A binder for this site on the Kunitz-type serine protease inhibitor LmKTT-1c-like, from Galleria mellonella, had to reconcile two kinds of chemistry. Arginines offered charge and hydrogen bonds, while nearby hydrophobic side chains offered surface that could be shielded from water.

Target: MYKLIVLMAFLFLHATACDDDDEDDDEPDICNLRLDVGSGSESITRYGFIGSRGCIPFTYKGNGGNANNFSTRSACHRFCIY

Starting antibody Fv: VH: QVQLQESGPGLVKPSETLSLTCTVSGGSISTEWEWVGWIRQPPGKGLEWIGSIDYSGSTSYNPSLKSRVTISVDTSKNQFSLKMNSMTAADTAVYYCAREELLVDEEKGHVTPNLFVYWGQGTLVTVSS VL: QSALTQPPSVSGAPGQRVAISCTGSSASISEDEDVHWYQQLPRTAPKLLIYGNNERHSGVPDRFSGSQSGTSASLVITGLQPEDEADYFCQSHDDSLDADVFGTGTKVTVL

Structure prediction before any mutation:
């Protein structure tokens, strides 16, 4: 009885700690993604984060790409810098 | 067509401060994003990045030089300046300014940063002992 | 001090192939940190040749090619021409230093 209760508490603590760590560690590393121009024929100014240069403009083609792609420099700054 | 030209004294005394200016002219200059880098090359040796600055005044510096380097911009004159304190004979070099560009990797669709595409002709700075 | 390492010199006869290595660390050359190449003719500023490991810049002949594997990169010149005699530098961004770094440079001599 006593040993089983301690074992269950230990397993429960590990599961909750792993879940918290996993959720925090699993948060998207959007600001570390390479800037991707996507596909299509559009010429849209977007902003993405480069660690060495901050939030920079690039020309996005309109389709696809990734989440390191913001409509304004301010949005990029708020997400990746601040 | 965008052109860059370095200007400043060719001779600096030991322990004094180097002050150089890079004037950007020709073509259209985007105010959305423009990074200018300063790079130096000792005679007969390799290239060393000093630092870079954008039109808003944001800077990135070579950690080995950061304690004695200041890079600034005067947007009204389209000029970028380099100041380097405590010059020694080891700082004798050709000093370049270069405009950075973003190019696309055609295979991967990735934007490639940190590229020095347009260079000034360079100016030799000699530190006399 | 975190220069990328290149051989000091390589040479070849016209029409031959030469290769220039560029060796860094996992912080400076990796799947996430590309290598770029510059040509510097005597008494001139450097000129971009290759970016993103293997993309030729506008106007660069297809006899120039680049590649990257592990912590090393290579610039290859085939069909060597007398005008290819120059200094060649690799460049990357070193993520651990948060700094742009250049290679030590390679002089190509055309015999």
């Amino acid at each position: 009885m006593y040993k089983l209760i301690v074992l269950m508490a230990f397993l429960f603590l590990h599961a909750t700690a792993c879940d918290d760590d996993d959720e925090d560690d699993d948060e998207p590393d959007i600001c570390n993604l390479r800037l991707d121009v996507g596909s299509g024929s559009e010429s849209i100014t977007r902003y993405g984060f480069i660690g060495s240069r901050g939030c920079i403009p690039f020309t996005y083609k309109g389709n696809g790409g990734n989440a390191n792609n913001f409509s304004t420099r301010s949005a990029c700054h708020r997400f990746c810098i601040y | 067509q965008v052109q860059l030209q370095e200007s400043g004294p060719g001779l600096v005394k030991p322990s004094e401060t180097l002050s150089l200016t890079c004037t950007v002219s020709g073509g259209s200059i985007s105010t959305e994003w423009e990074w200018v880098g300063w790079i130096r090359q000792p005679p007969g040796k390799g290239l060393e990045w000093i630092g870079s600055i954008d039109y808003s005044g944001s800077t990135s510096y070579n950690p080995s030089l950061k304690s004695r380097v200041t890079i600034s911009v005067d947007t009204s004159k389209n000029q970028f300046s380099l100041k380097m304190n405590s010059m020694t004979a080891a700082d004798t070099a050709v000093y370049y300014c270069a405009r950075e560009e973003l190019l696309v990797d055609e295979e991967k669709g990735h934007v490639t940063p940190n590229l020095f595409v347009y260079w000034g002709q360079g100016t030799l700075v000699t530190v006399s002992s | 001090q975190s220069a990328l390492t290149q051989p000091p010199s390589v040479s070849g006869a016209p029409g031959q192939r030469v290769a220039i290595s560029c060796t860094g660390s996992s912080a400076s050359i990796s799947e996430d940190e590309d290598v770029h190449w510059y040509q510097q003719l005597p008494r001139t500023a450097p000129k971009l040749l290759i970016y993103g490991n293997n993309e030729r810049h506008s106007g660069v002949p297809d006899r120039f090619s680049g590649s990257q594997s592990g912590t090393s990169a290579s610039l290859v010149i085939t069909g060597l021409q007398p005008e290819d005699e120059a200094d060649y530098f690799c460049q990357s961004h070193d993520d651990s230093l948060d700094a742009d770094v250049f290679g030590t440079g390679t002089k190509v001599t055309v015999l």

Residues were numbered sequentially along each chain; antibody positions are marked heavy or light, and all others belong to the target. Every structure and outcome came from computation, and nothing was measured in a laboratory.

In the starting model, heavy CDR-H3 hydrogen-bonded to the backbone of Leu35 and Val37 and lay against Ile50, Ile56 and Phe58. Light Asp34 formed a salt bridge with Arg34, as did heavy Glu100 and light Asp100 with Arg53. Each trial was compared with the template, the best design up to that point.

The first trial, heavy H110N, gave a predicted loss. The histidine in CDR-H3 had rested on Arg34 and Asp36, whereas asparagine reached only Arg34. The smaller side chain probably covered this target loop less well.

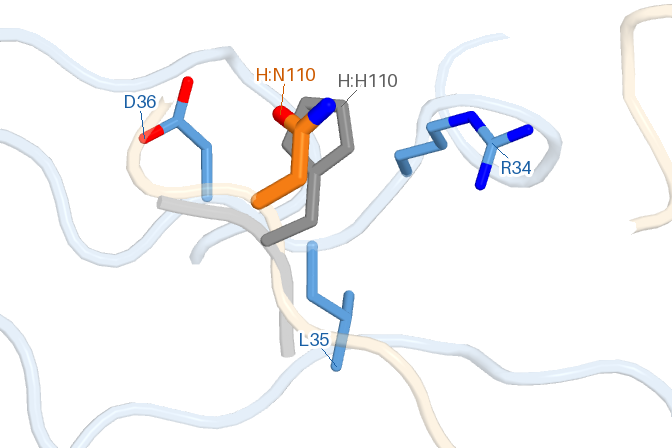
Heavy H110N near Arg34, Leu35 and Asp36, with the old side chain gray, the new one orange and target residues blue. Here and below, any dashes link polar atoms that lie close in one sampled model; the description keeps to bonds found in a majority of the models.

Heavy W35Y and L102G with light D34Y ranked far lower. The original residues had packed against Arg53, packed against Ile56 and paired with Arg34, respectively. The variant could not be placed reliably on the target, and no single edit could be blamed.

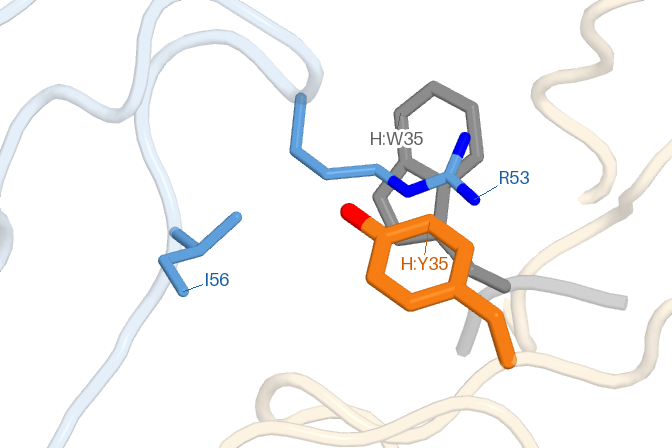
Heavy W35Y beside Arg53 and Ile56.

Heavy S60A and V111N with light D32R were predicted to be deleterious. Heavy Ala60 settled against Ser52, light Arg32 reached Asn32, and heavy Asn111 kept valine's contacts while adding a hydrogen bond to the Leu35 backbone. More contacts did not help, perhaps because a polar amide now lay against hydrophobic Leu35 and Phe58.

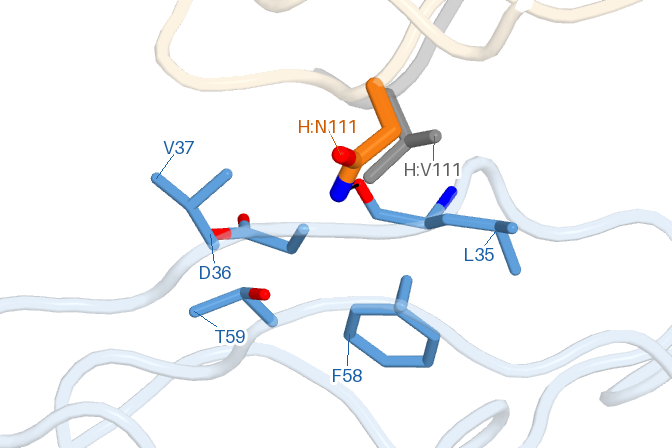
Heavy V111N among Leu35, Asp36, Val37 and Phe58.

With heavy E32V, G109I and H110Q, the design was expected to be a weaker binder. In CDR-H1, heavy Val32 touched Pro57 but gave up glutamate's hydrogen bonds to Tyr47 and Arg73. Heavy Ile109 preserved the backbone bond to Val37, while heavy Gln110, like asparagine before it, missed Asp36. Either loss could have contributed.

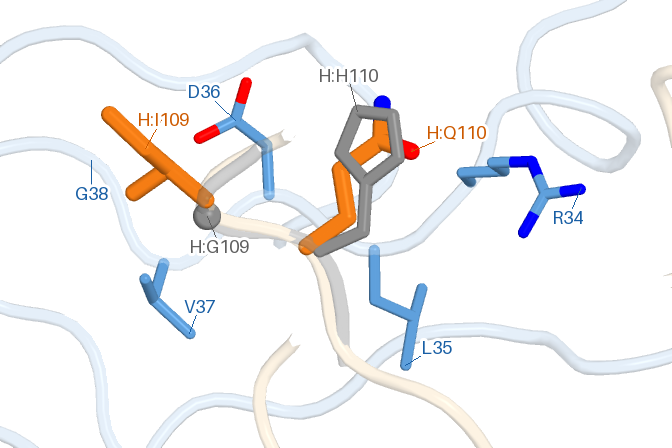
Heavy G109I and H110Q along the target segment from Arg34 to Gly38.

Heavy P113D produced a large predicted loss. Aspartate lay against Ile50 just as proline had, but a carboxylate is costly to strip of water, and isoleucine offers it nothing in return. Losing proline's restraint on CDR-H3 may have added to the cost.

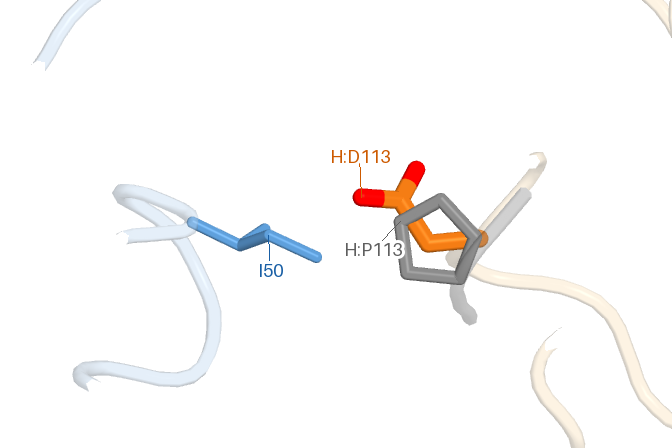
Heavy P113D beside Ile50.

Heavy L102V with light D98Q and D100E was predicted to be neutral. Valine still met Ile56, and light position 98 stayed peripheral. Light Glu100 lost the salt bridge to Arg53, and heavy His110 slipped off Asp36, so neither contact seemed indispensable here. The starting design remained the template.

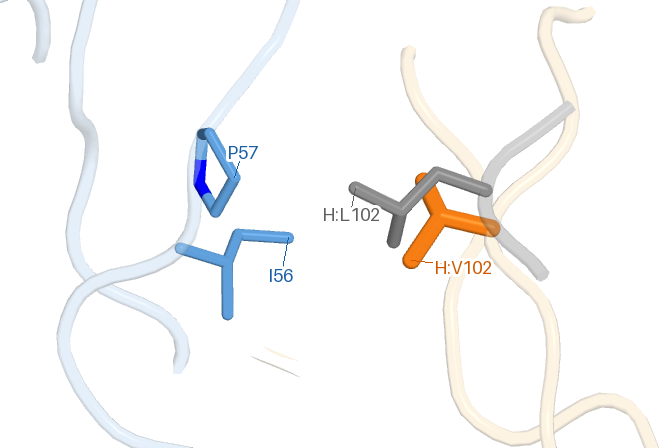
Heavy L102V beside Ile56 and Pro57.

Light H93Y ranked higher and became the template. Both rings packed against Ser52 from CDR-L3, and the larger tyrosine may have fitted there more closely. The contacts offered no firmer explanation, and light Asp32 even lost its backbone hydrogen bond to Arg34.

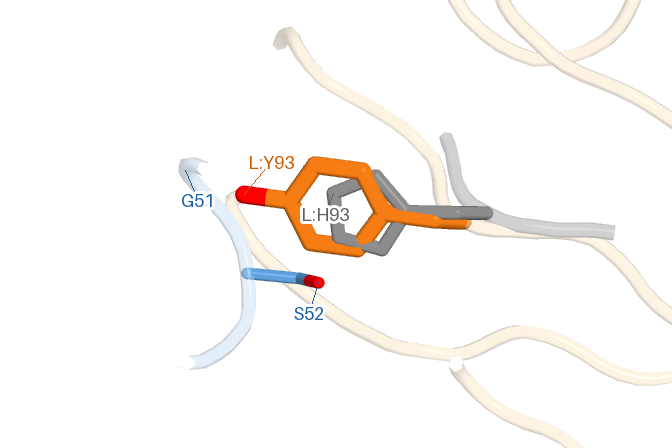
Light H93Y beside Gly51 and Ser52.

Light D34E brought a predicted loss. Glutamate retained the salt bridge to Arg34 and added packing against it. Since the charge was unchanged, the extra methylene presumably made the pairing less comfortable for CDR-L1.

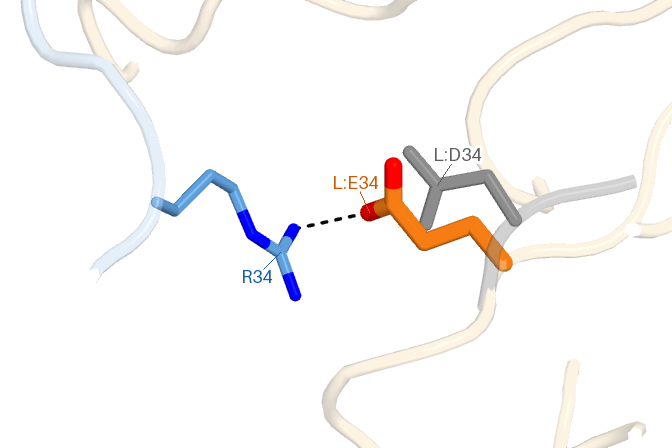
Light D34E beside Arg34.

Heavy E100Q with light D98E and D100H was expected to be a much weaker binder. None of the new residues kept a stable contact, leaving Arg53 without its acidic partners or its hydrogen bond from heavy Ser52. Because the bridge from light Asp100 had been expendable earlier, the likely cause was losing heavy Glu100, or both acids together.

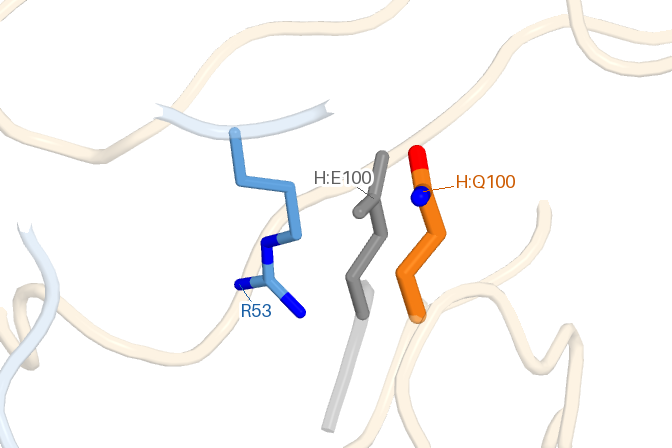
Heavy E100Q beside Arg53.

Light D34F was predicted to be strongly deleterious. Phenylalanine leaned on Arg34 but could not balance its charge. Heavy Thr112 gained a hydrogen bond to that arginine, while light Glu31 lost its own and heavy Val111 left Phe58. Together with the glutamate result, this suggested that both charge and length mattered.

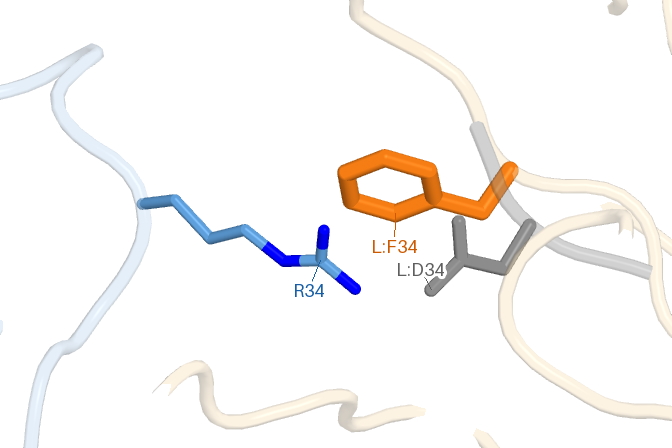
Light D34F beside Arg34.

Heavy N114H gave a predicted gain and was carried forward. Asparagine had hydrogen-bonded only to Ser52; histidine kept that bond and also bonded to and packed against Arg53, which lost its bond from heavy Ser52. The imidazole apparently served well by spanning the neighboring target residues.

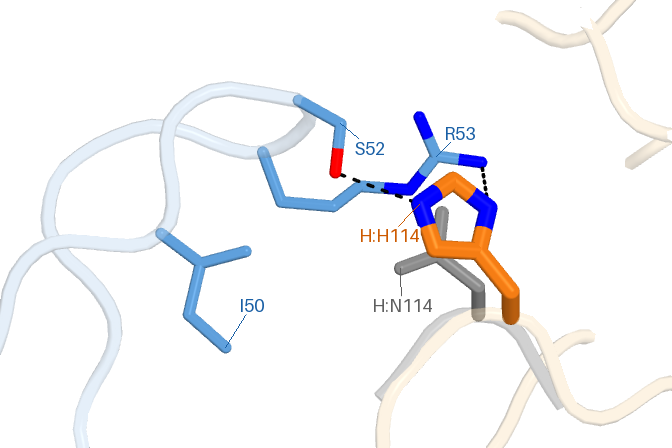
Heavy N114H near Ile50, Ser52 and Arg53.

Light D32Y ranked lower. The aspartate's backbone hydrogen bond to Arg34, which came and went between models, was absent with tyrosine, and the ring only grazed Asn32 and Arg34. It seemed to add bulk without a useful partner.

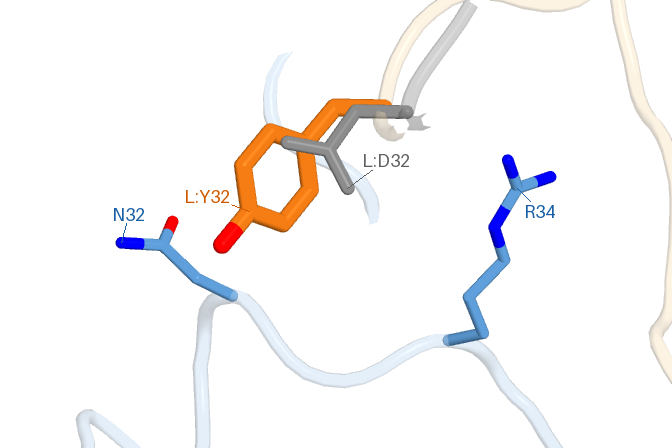
Light D32Y near Asn32 and Arg34.

Heavy L103Q, H110Y and P113V together were predicted to be beneficial, and all entered the template. Heavy position 103 made no lasting contact before or after. Heavy Tyr110 covered Arg34 and Asp36, where histidine had by then touched only Arg34, and heavy Val113 kept a nonpolar surface against Ile50. Broader coverage by tyrosine was a plausible cause, though no edit was tested alone.

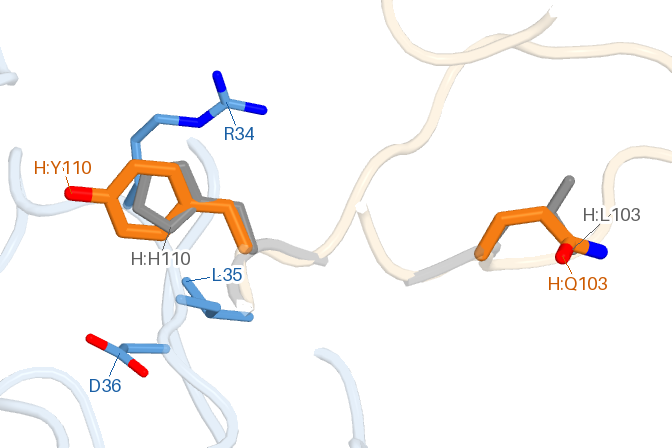
Heavy H110Y and L103Q, with Arg34, Leu35 and Asp36.

A predicted loss followed heavy G109D with light D32E and D34E. Heavy Asp109 kept the backbone bond to Val37 but brought a negative charge close to Asp36. Light position 32 remained marginal, light Glu34 still paired with Arg34, and light Glu31 lost its bond there. Repulsion may have compounded light D34E, already unfavorable alone.

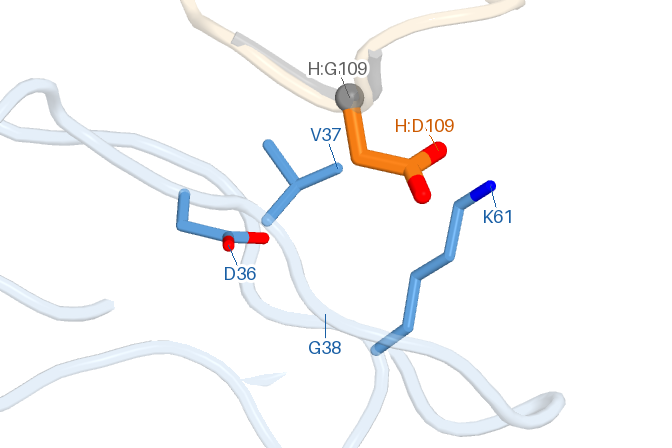
Heavy G109D near Asp36, Val37, Gly38 and Lys61.

Heavy S52L ranked lower. Serine and leucine alike only brushed Arg53 from CDR-H2, while heavy Glu32 exchanged its hydrogen bond to Tyr47 for a salt bridge with Arg73. The local contacts did not explain the result.

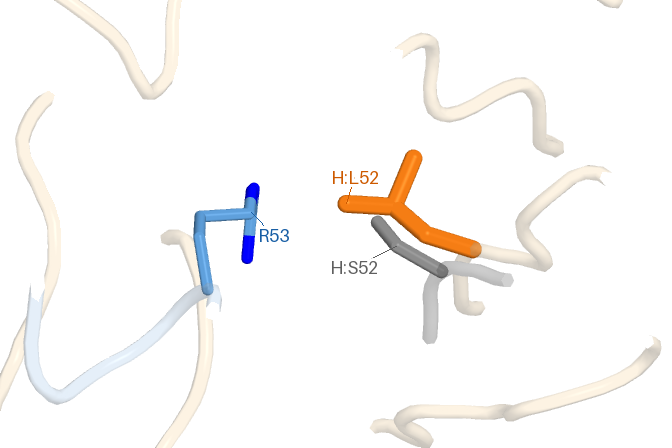
Heavy S52L beside Arg53.

Heavy D105N was expected to yield a stronger binder and was kept. Neither side chain held a steady contact with the target. Elsewhere, heavy Glu32 gained the Arg73 salt bridge without releasing Tyr47, and heavy His114 stopped packing on Arg53. Removing a charge from the acidic CDR-H3 may have acted indirectly, but the cause remained unclear.

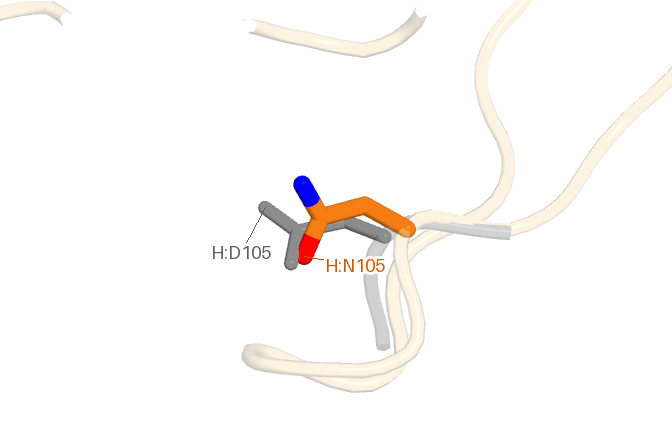
Heavy D105N, with no target residue close enough to be drawn.

That design was the best overall and ranked far higher than the start. It carried heavy L103Q, D105N, H110Y, P113V and N114H with light H93Y, and its confidently modelled interface also included a salt bridge from heavy Glu106 to Lys61.

Final design: VH: QVQLQESGPGLVKPSETLSLTCTVSGGSISTEWEWVGWIRQPPGKGLEWIGSIDYSGSTSYNPSLKSRVTISVDTSKNQFSLKMNSMTAADTAVYYCAREELQVNEEKGYVTVHLFVYWGQGTLVTVSS VL: QSALTQPPSVSGAPGQRVAISCTGSSASISEDEDVHWYQQLPRTAPKLLIYGNNERHSGVPDRFSGSQSGTSASLVITGLQPEDEADYFCQSYDDSLDADVFGTGTKVTVL

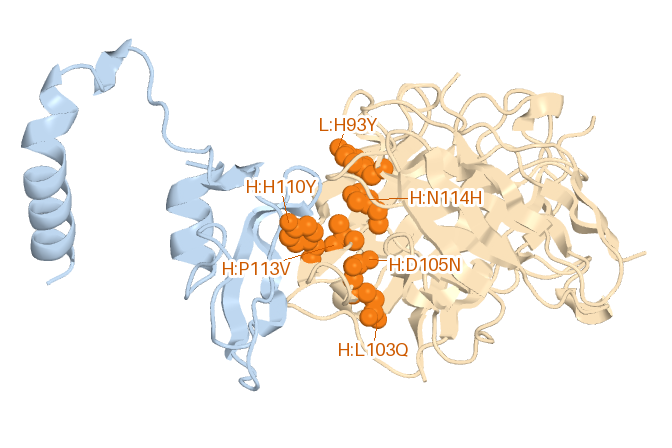
The final complex, with the target pale blue, the antibody pale orange and side chains that differ from the start as orange spheres.

The predictions favored a binder that met the central arginines with well-placed acids: aspartate specifically at light 34 for Arg34 and, on less direct evidence, glutamate at heavy 100 for Arg53. Around Ser52 they favored tyrosine at light 93 and histidine at heavy 114, which also reached Arg53. The best design kept CDR-H3 backbone bonds to Leu35 and Val37 and nonpolar side chains at heavy 102, 111 and 113, facing Ile56, Phe58 and Ile50. Tyrosine at heavy 110 appeared to suit Arg34 and Asp36, and neutral asparagine was preferred to aspartate at heavy 105.

The clearest things to avoid were a charge against Ile50, a longer or uncharged replacement for light Asp34, and leaving Arg53 without an acid. The predictions also disfavored asparagine at heavy 110, bulk at heavy 52 or light 32 and, more tentatively, an acid beside Asp36.